Interviewer: The target is a site-specific integrase from Betaproteobacteria, possibly a single domain of it: MTPLRQQMVDAMQVRGLAVRTQQTYVDALARMAKYYGRSPAQLDAAQIEAYMLHLSKDLRRSFSTINQVSSASRFLFRHVLD

The starting antibody Fv, numbered sequentially along each chain, is: VH: EVKLEESGGGLVQPGGSMKLSCAASGFNLSQVSIDWVRQSPEKGLEWVAEIKGKEKNNAIHYAESVKGRFTVSRDDSKSSVYLQMNSLRAEDTGIYYCSGPVGYYWGQGTLVTVSA VL: QVVLTQSPGIMSASPGEKVTITCSASSSVDSMYWFQQKPGTSPKLWIYSTSNLVSGVPARFRGSGSGTSYSLTISRMEAEDAATYYCQQQSSGPRTFGGGTKLEIK

Here is the predicted structure of the unmutated complex.
């Protein structure tokens, strides 16, 4: 487990997020990190937007899947990174 | 950062051939669709071809104007997409861009001039 | 294939003016994409899926429409907005672009 992943989990637990939601956010960020080959903490808004557009139009993923990336990214930047 | 870079353009006679390259960095190319788009004063922006990513079986589609003459391929180990252009015509003259995913990133373009 | 007709082909606007560029499709499409291009540079995705501004695009831009009728609106023209704008559909058959609208500052 990376330090960032642990910080993310700790922040979610302190805020009382459901275990399923925690796993969903961690998995969404991990897939995005694999797509770029770098930590989610190093991505900017344009890169996250491009990834969500890729999921939507290239891969035809559901709105729920895309929303998970958006929600996980907002949580990361608001509550873990500033 | 994500970067696309075209190369291989130049001057070629009608009936000739040319191969363009699109080098990608900053993302996992195997997962994305890449488009070739060209631009000329007469026609503006014109979609030429696409090659889809692995989850869509690397499917390839062509504009009618280039079908049978152009071939798209990808080499994910080199993070590159290629456009092989054969039987070139004056109307193929233009700046060729690679673009994706979904038009979000564009290279700088490479000029192809087909002239006698 | 779907033909996209942009109107006007060329226009000028003074700083502060409202600008509307239209894109008409020969048959219904699900959404419209807009690209901005300045001389000597590559096109940039400006608005995706009809109404979503790409990150970094000024809030004075707005995209709207449905079916066969779409538009890009600038609420208050600024000098940096002078460019050529292209619409594109990705919904039906081969992707197609409009002919472009060249927007100049007065």
């Amino acid at each position: 487990m990376t330090p960032l992943r642990q910080q993310m989990v700790d922040a979610m637990q302190v805020r009382g997020l459901a275990v399923r939601t925690q796993q969903t956010y961690v998995d969404a960020l991990a897939r995005m990190a694999k797509y770029y080959g770098r930590s989610p903490a190093q991505l900017d808004a344009a890169q996250i937007e491009a990834y969500m557009l890729h999921l939507s139009k290239d891969l035809r993923r559901s709105f729920s899947t895309i929303n998970q990336v958006s929600s996980a990214s907002r949580f990361l930047f608001r509550h873990v990174l500033d | 950062e994500v970067k696309l870079e075209e190369s291989g353009g130049g001057l070629v006679q009608p009936g000739g051939s040319m191969k363009l390259s699109c080098a990608a960095s900053g993302f996992n190319l195997s997962q994305v669709s890449i488009d070739w788009v060209r631009q000329s004063p007469e026609k503006g922006l014109e979609w030429v071809a696409e090659i889809k990513g692995k989850e869509k079986n690397n499917a390839i589609h062509y504009a009618e104007s280039v079908k049978g003459r152009f071939t798209v391929s990808r080499d994910d180990s080199k993070s590159s997409v290629y456009l092989q252009m054969n039987s070139l015509r004056a109307e193929d003259t233009g700046i060729y861009y690679c673009s994706g995913p979904v038009g979000y990133y564009w290279g700088q373009g490479t000029l192809v001039t087909v002239s006698a | 294939q779907v033909v996209l007709t942009q109107s006007p082909g060329i226009m000028s606007a003074s700083p502060g003016e409202k600008v509307t560029i239209t894109c008409s499709a020969s048959s219904s499409v699900d959404s419209m994409y807009w690209f901005q291009q300045k001389p000597g540079t590559s096109p940039k995705l400006w608005i995706y899926s009809t109404s979503n501004l790409v990150s970094g695009v000024p809030a004075r831009f707005r995209g709207s429409g449905s079916g066969t009728s779409y538009s890009l609106t600038i609420s208050r023209m600024e000098a940096e907005d002078a460019a050529t704008y292209y619409c594109q559909q990705q919904s039906s058959g081969p992707r197609t672009f409009g002919g472009g609208t060249k927007l100049e500052i007065k």

Designer: All structures and binding changes here come from computer prediction, not lab measurement.

Interviewer: Would VH P101L be considered an affinity-maturing mutation?

Designer: No, predicted affinity erodes sharply. This CDR-H3 proline rests against target H54, and with leucine the antibody cannot be placed reliably. The ring may hold the loop in shape.

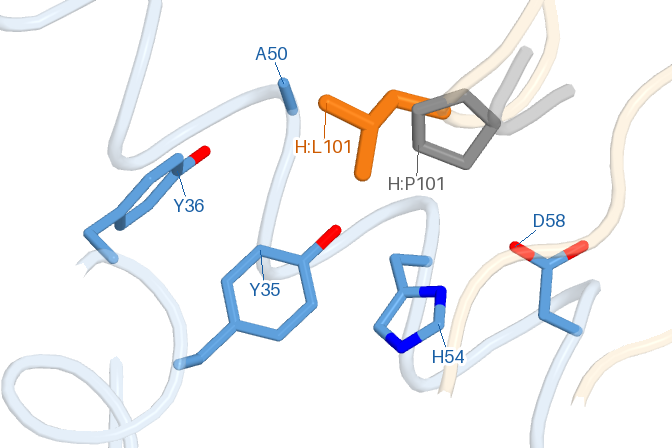
VH P101L near target Y35, H54 and D58, with the old side chain gray, the new one orange and target residues blue. Dashes in these pictures mark polar contacts in a single prediction; the text goes by what most predictions agree on, which may be fewer bonds.

Interviewer: Is binding stronger or weaker with VH K56D?

Designer: Much weaker, by prediction. The CDR-H2 lysine lies against target L59, which the shorter aspartate may cover poorly, but the modelled complex is too uncertain to tell.

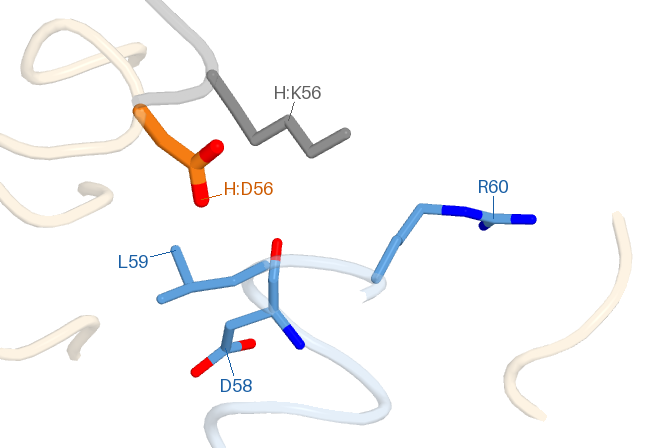
VH K56D with target D58, L59 and R60.

Interviewer: Does VH V102A strengthen or weaken the complex?

Designer: It is predicted to strengthen it, and becomes the running best. Alanine keeps valine's CDR-H3 contacts with target L53 and K57, while VH S33 now meets target D58. A smaller side chain may let the antibody settle closer.

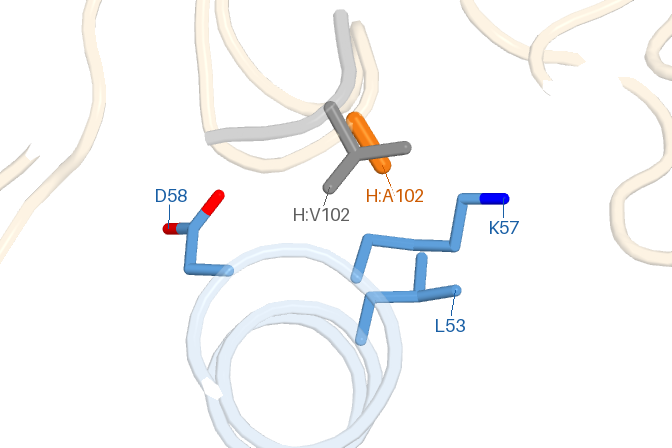
VH V102A with target L53, K57 and D58.

Interviewer: If VH Q31P were added, would the antibody lose grip?

Designer: No, its modelled grip tightens greatly, so we carry it forward. In CDR-H1, glutamine touches target Y35, while proline reaches H54 too. A rigid ring against aromatic side chains plausibly outweighs the contacts lost between VH S33 and target D58, and VH K56 and target L59.

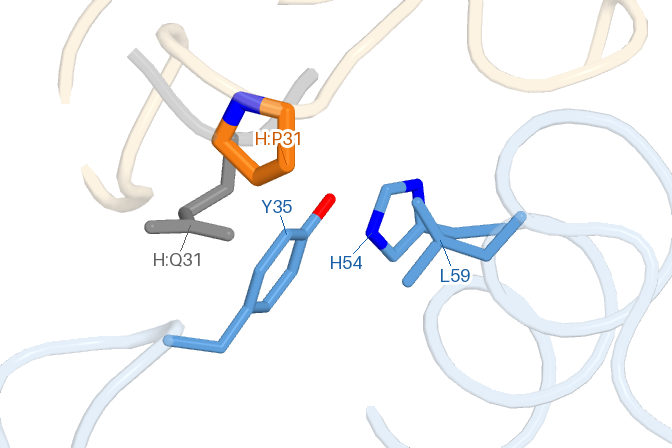
VH Q31P with target Y35, H54 and L59.

Interviewer: On this background, would VH P101L mature affinity?

Designer: No, computed affinity falls far below the running best. Leucine keeps target H54 and adds A50, but VH K52 ends up near target R60, another positive charge. Extra contact apparently cannot replace proline's shape.

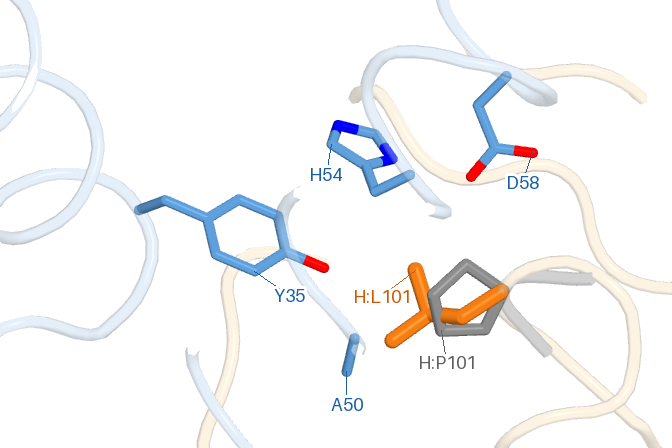
VH P101L with target Y35, A50, H54 and D58.

Interviewer: Pick the word for VH K52R's binding: stronger or weaker?

Designer: Neither; it is predicted about equal, so lysine stays. That CDR-H2 lysine has no lasting target contact, and arginine only grazes target K57 and D58, probably too lightly to matter.

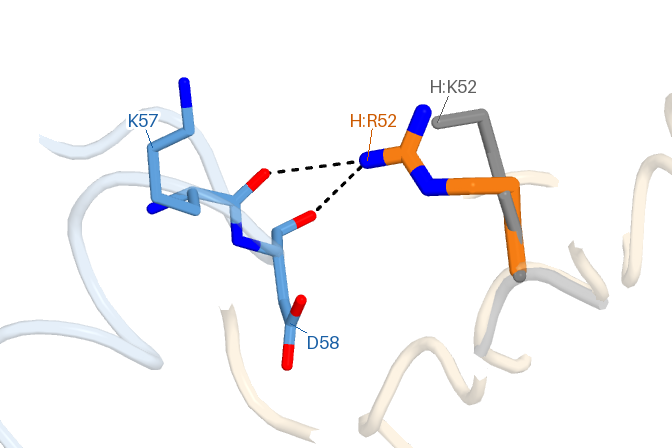
VH K52R with target K57 and D58.

Interviewer: What does VH G26R do to the strength of the complex?

Designer: It weakens it greatly in the prediction. Glycine brushes target Y36, while arginine finds no stable partner. VH V2 loses target Y36, and VH N28 loses its packing and backbone hydrogen bond with target Y35. Glycine may permit a backbone turn that positions CDR-H1.

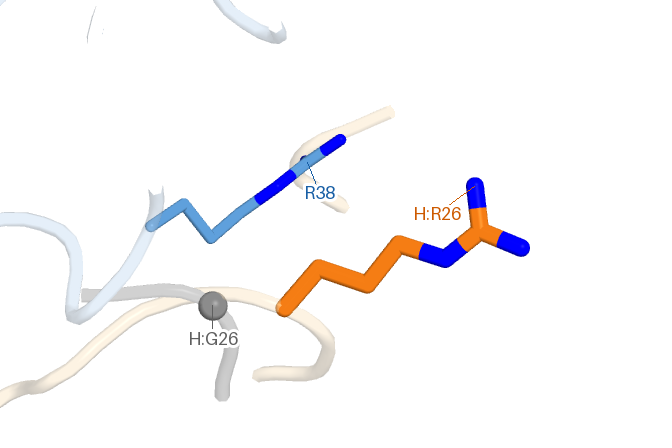
VH G26R with target R38.

Interviewer: Would VH E55D/Y104W lose grip on the target?

Designer: Yes, its predicted grip loosens drastically, with no dependable binding arrangement. In the running best, CDR-H2's E55 touches target L59 and forms a salt bridge with R61. CDR-H3's Y104 lies along target A46, E49, A50 and L53, hydrogen bonding to E49 and the A46 backbone. Aspartate shortens the reach and tryptophan lacks the hydroxyl, but either could be responsible.

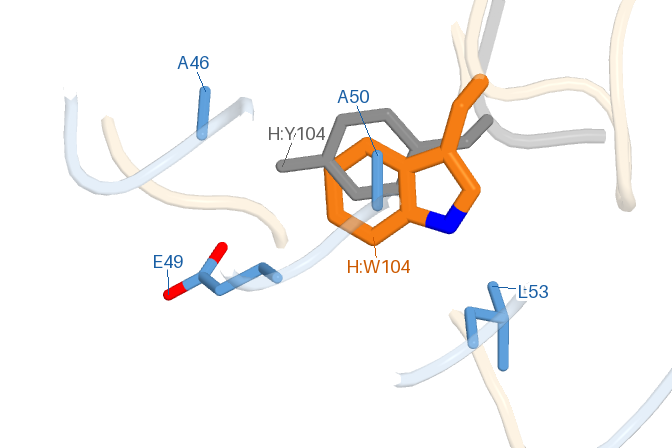
VH Y104W with target A46, E49, A50 and L53.

Interviewer: Would you call VH V32T affinity-maturing?

Designer: Yes, predicted affinity matures, giving a new running best. Valine in CDR-H1 simply leans on target Y35, whereas threonine hydrogen bonds to it. The likely advantage is a polar partner for the tyrosine at nearly the same size.

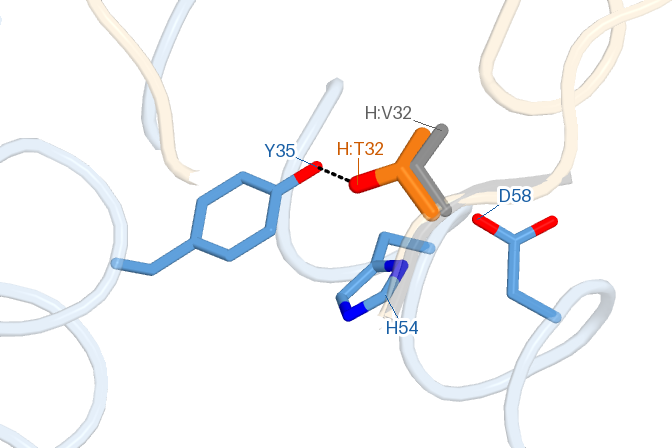
VH V32T with target Y35, H54 and D58.

Interviewer: With threonine in place, does VH K52R bind more strongly or more weakly?

Designer: The prediction is again about equal, and we keep lysine. Arginine now hydrogen bonds to the backbone of target K57 and D58, where lysine holds nothing steadily. Those bonds don't explain the flat result.

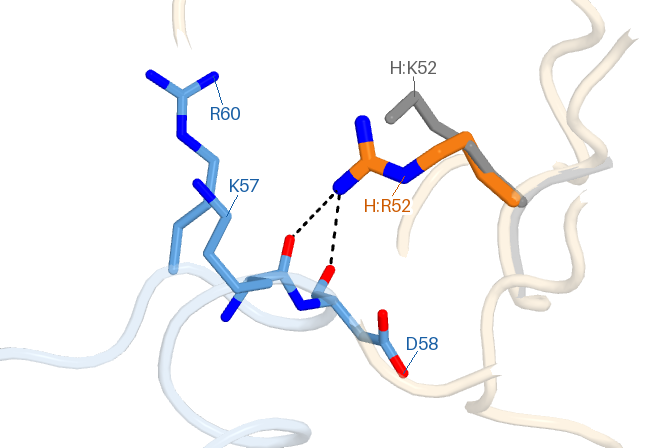
VH K52R with target K57, D58 and R60.

Interviewer: Does VH Y104K strengthen the complex or weaken it?

Designer: It severely weakens the modelled complex, leaving the antibody's position unresolved. Tyrosine covers the target helix from A46 to L53 and hydrogen bonds to E49. Lysine could in principle pair with that glutamate, but probably cannot replace the ring's broad surface.

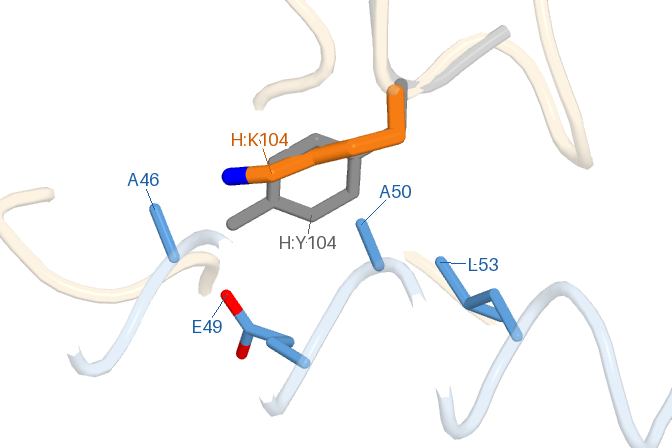
VH Y104K laid onto the earlier design's pose, with target A46, E49, A50 and L53.

Interviewer: Would VH P101K loosen the antibody's grip?

Designer: Yes, the expected grip is far looser. Lysine keeps target H54, adds A50 and Y35, and hydrogen bonds to Y35, while VH K56 comes near the like-charged target R60. As with leucine, more contact accompanies a worse prediction, suggesting that proline's compact rigidity matters.

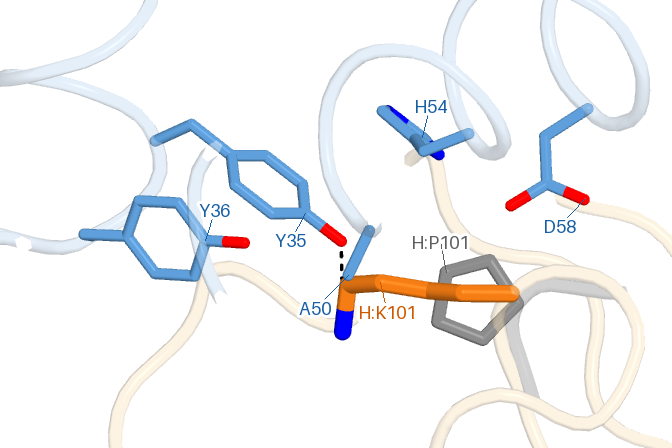
VH P101K with target Y35, A50, H54 and D58.

Interviewer: On the light chain, would VL L53F mature affinity?

Designer: No, predicted affinity stays about flat, so leucine remains. It only skims target E49 from CDR-L2, and phenylalanine makes no persistent contact. The larger ring seems to have nothing to rest against.

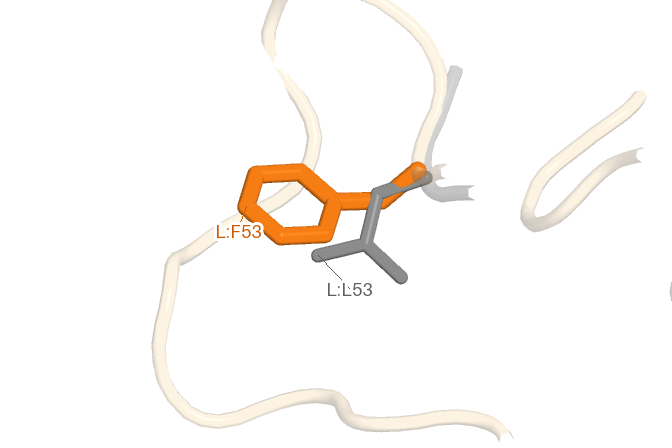
VL L53F, with no target residue close enough to draw.

Interviewer: Stronger or weaker for VH S33R/K56D?

Designer: Stronger, by prediction, and this candidate becomes the running best. In CDR-H1, arginine keeps serine's backbone hydrogen bond to target D58 and adds packing against it. At VH 56, lysine only fringes target D58, L59 and R60, whereas aspartate forms a salt bridge with R60. Better charge matching may offset VH K52 nearing target R60 and VL Q90 losing its packing against target K57. Neither mutation can take the credit separately, especially as K56D alone fares badly on the starting design.

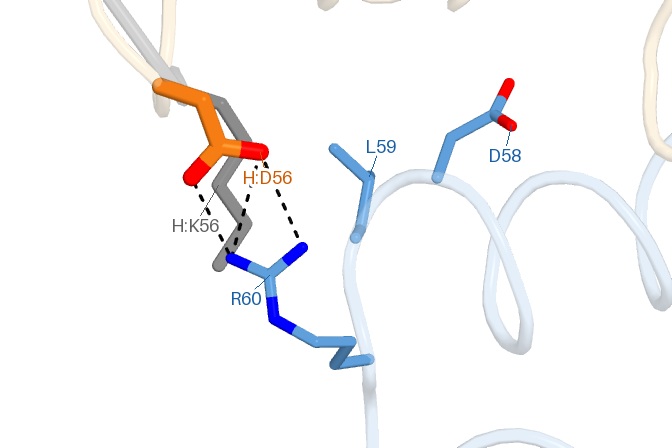
VH K56D with target D58, L59 and R60.

Interviewer: Is the complex strengthened or weakened by VL V54A?

Designer: Neither, in the prediction, so we retain valine. Both residues just brush target E49 from CDR-L2. VH Y105 gains a hydrogen bond to target Y36, and VL S55 meets target A45 and A46, but VH E55 loses target L59 and VH A102 loses target K57. These shifts may cancel.

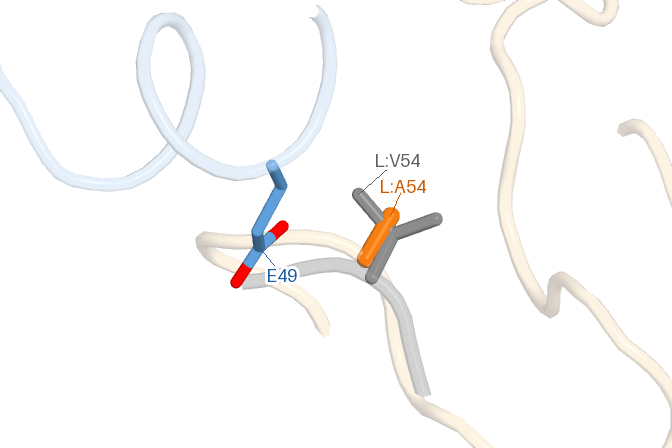
VL V54A with target E49.

Interviewer: If VH T32Q were made, would it lose grip?

Designer: Yes, its computed grip loosens markedly. Glutamine keeps threonine's hydrogen bond to target Y35 and adds bonds to H54 and D58. VH P101 also gains target L53, and VL Y48 gains target E49. However, VH R33 loses its backbone bond to target D58, and VH E55 leaves target L59. The longer side chain may push its neighbors out of position.

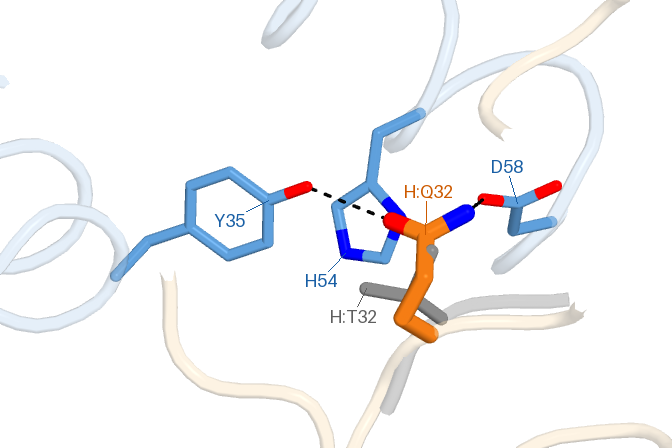
VH T32Q with target Y35, H54 and D58.

Interviewer: Which candidate is best overall?

Designer: The one carrying VH Q31P/V32T/S33R/K56D/V102A, predicted to bind far better than the start, with a confidently modelled interface: VH: EVKLEESGGGLVQPGGSMKLSCAASGFNLSPTRIDWVRQSPEKGLEWVAEIKGKEDNNAIHYAESVKGRFTVSRDDSKSSVYLQMNSLRAEDTGIYYCSGPAGYYWGQGTLVTVSA VL: QVVLTQSPGIMSASPGEKVTITCSASSSVDSMYWFQQKPGTSPKLWIYSTSNLVSGVPARFRGSGSGTSYSLTISRMEAEDAATYYCQQQSSGPRTFGGGTKLEIK

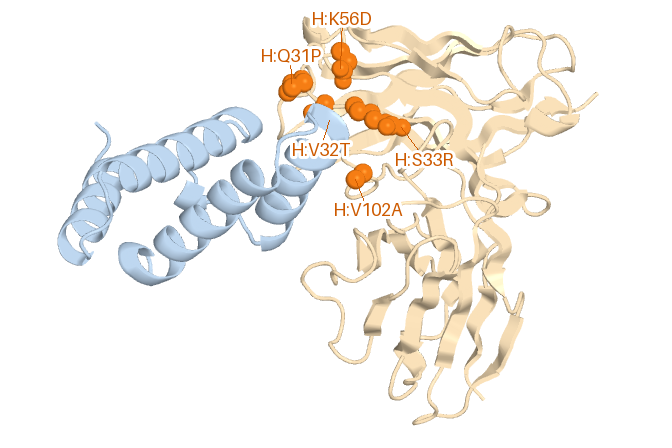
The final complex, with the target pale blue, the binder pale orange and side chains that differ from the start as orange spheres.

Interviewer: What does this target want from a binder?

Designer: The predictions favor a compact CDR-H1 fitted around target Y35, Y36 and H54. That means proline at VH 31, a small hydrogen-bonding threonine at VH 32 and glycine at VH 26, with VH F27 and N28 holding their contacts. Along the target helix from A46 to K57, they favor proline at VH 101, a small alanine at VH 102 and tyrosine at VH 104.

Around target D58, R60 and R61, they favor complementary charges: arginine at VH 33 together with aspartate at VH 56, beside the existing VH E55 salt bridge. The substitutions tried at VH 52, VL 53 and VL 54 make little difference.

They argue against long side chains at VH 26, 32 and 101, and against trading the VH 104 ring for lysine, even where a replacement offers extra contacts.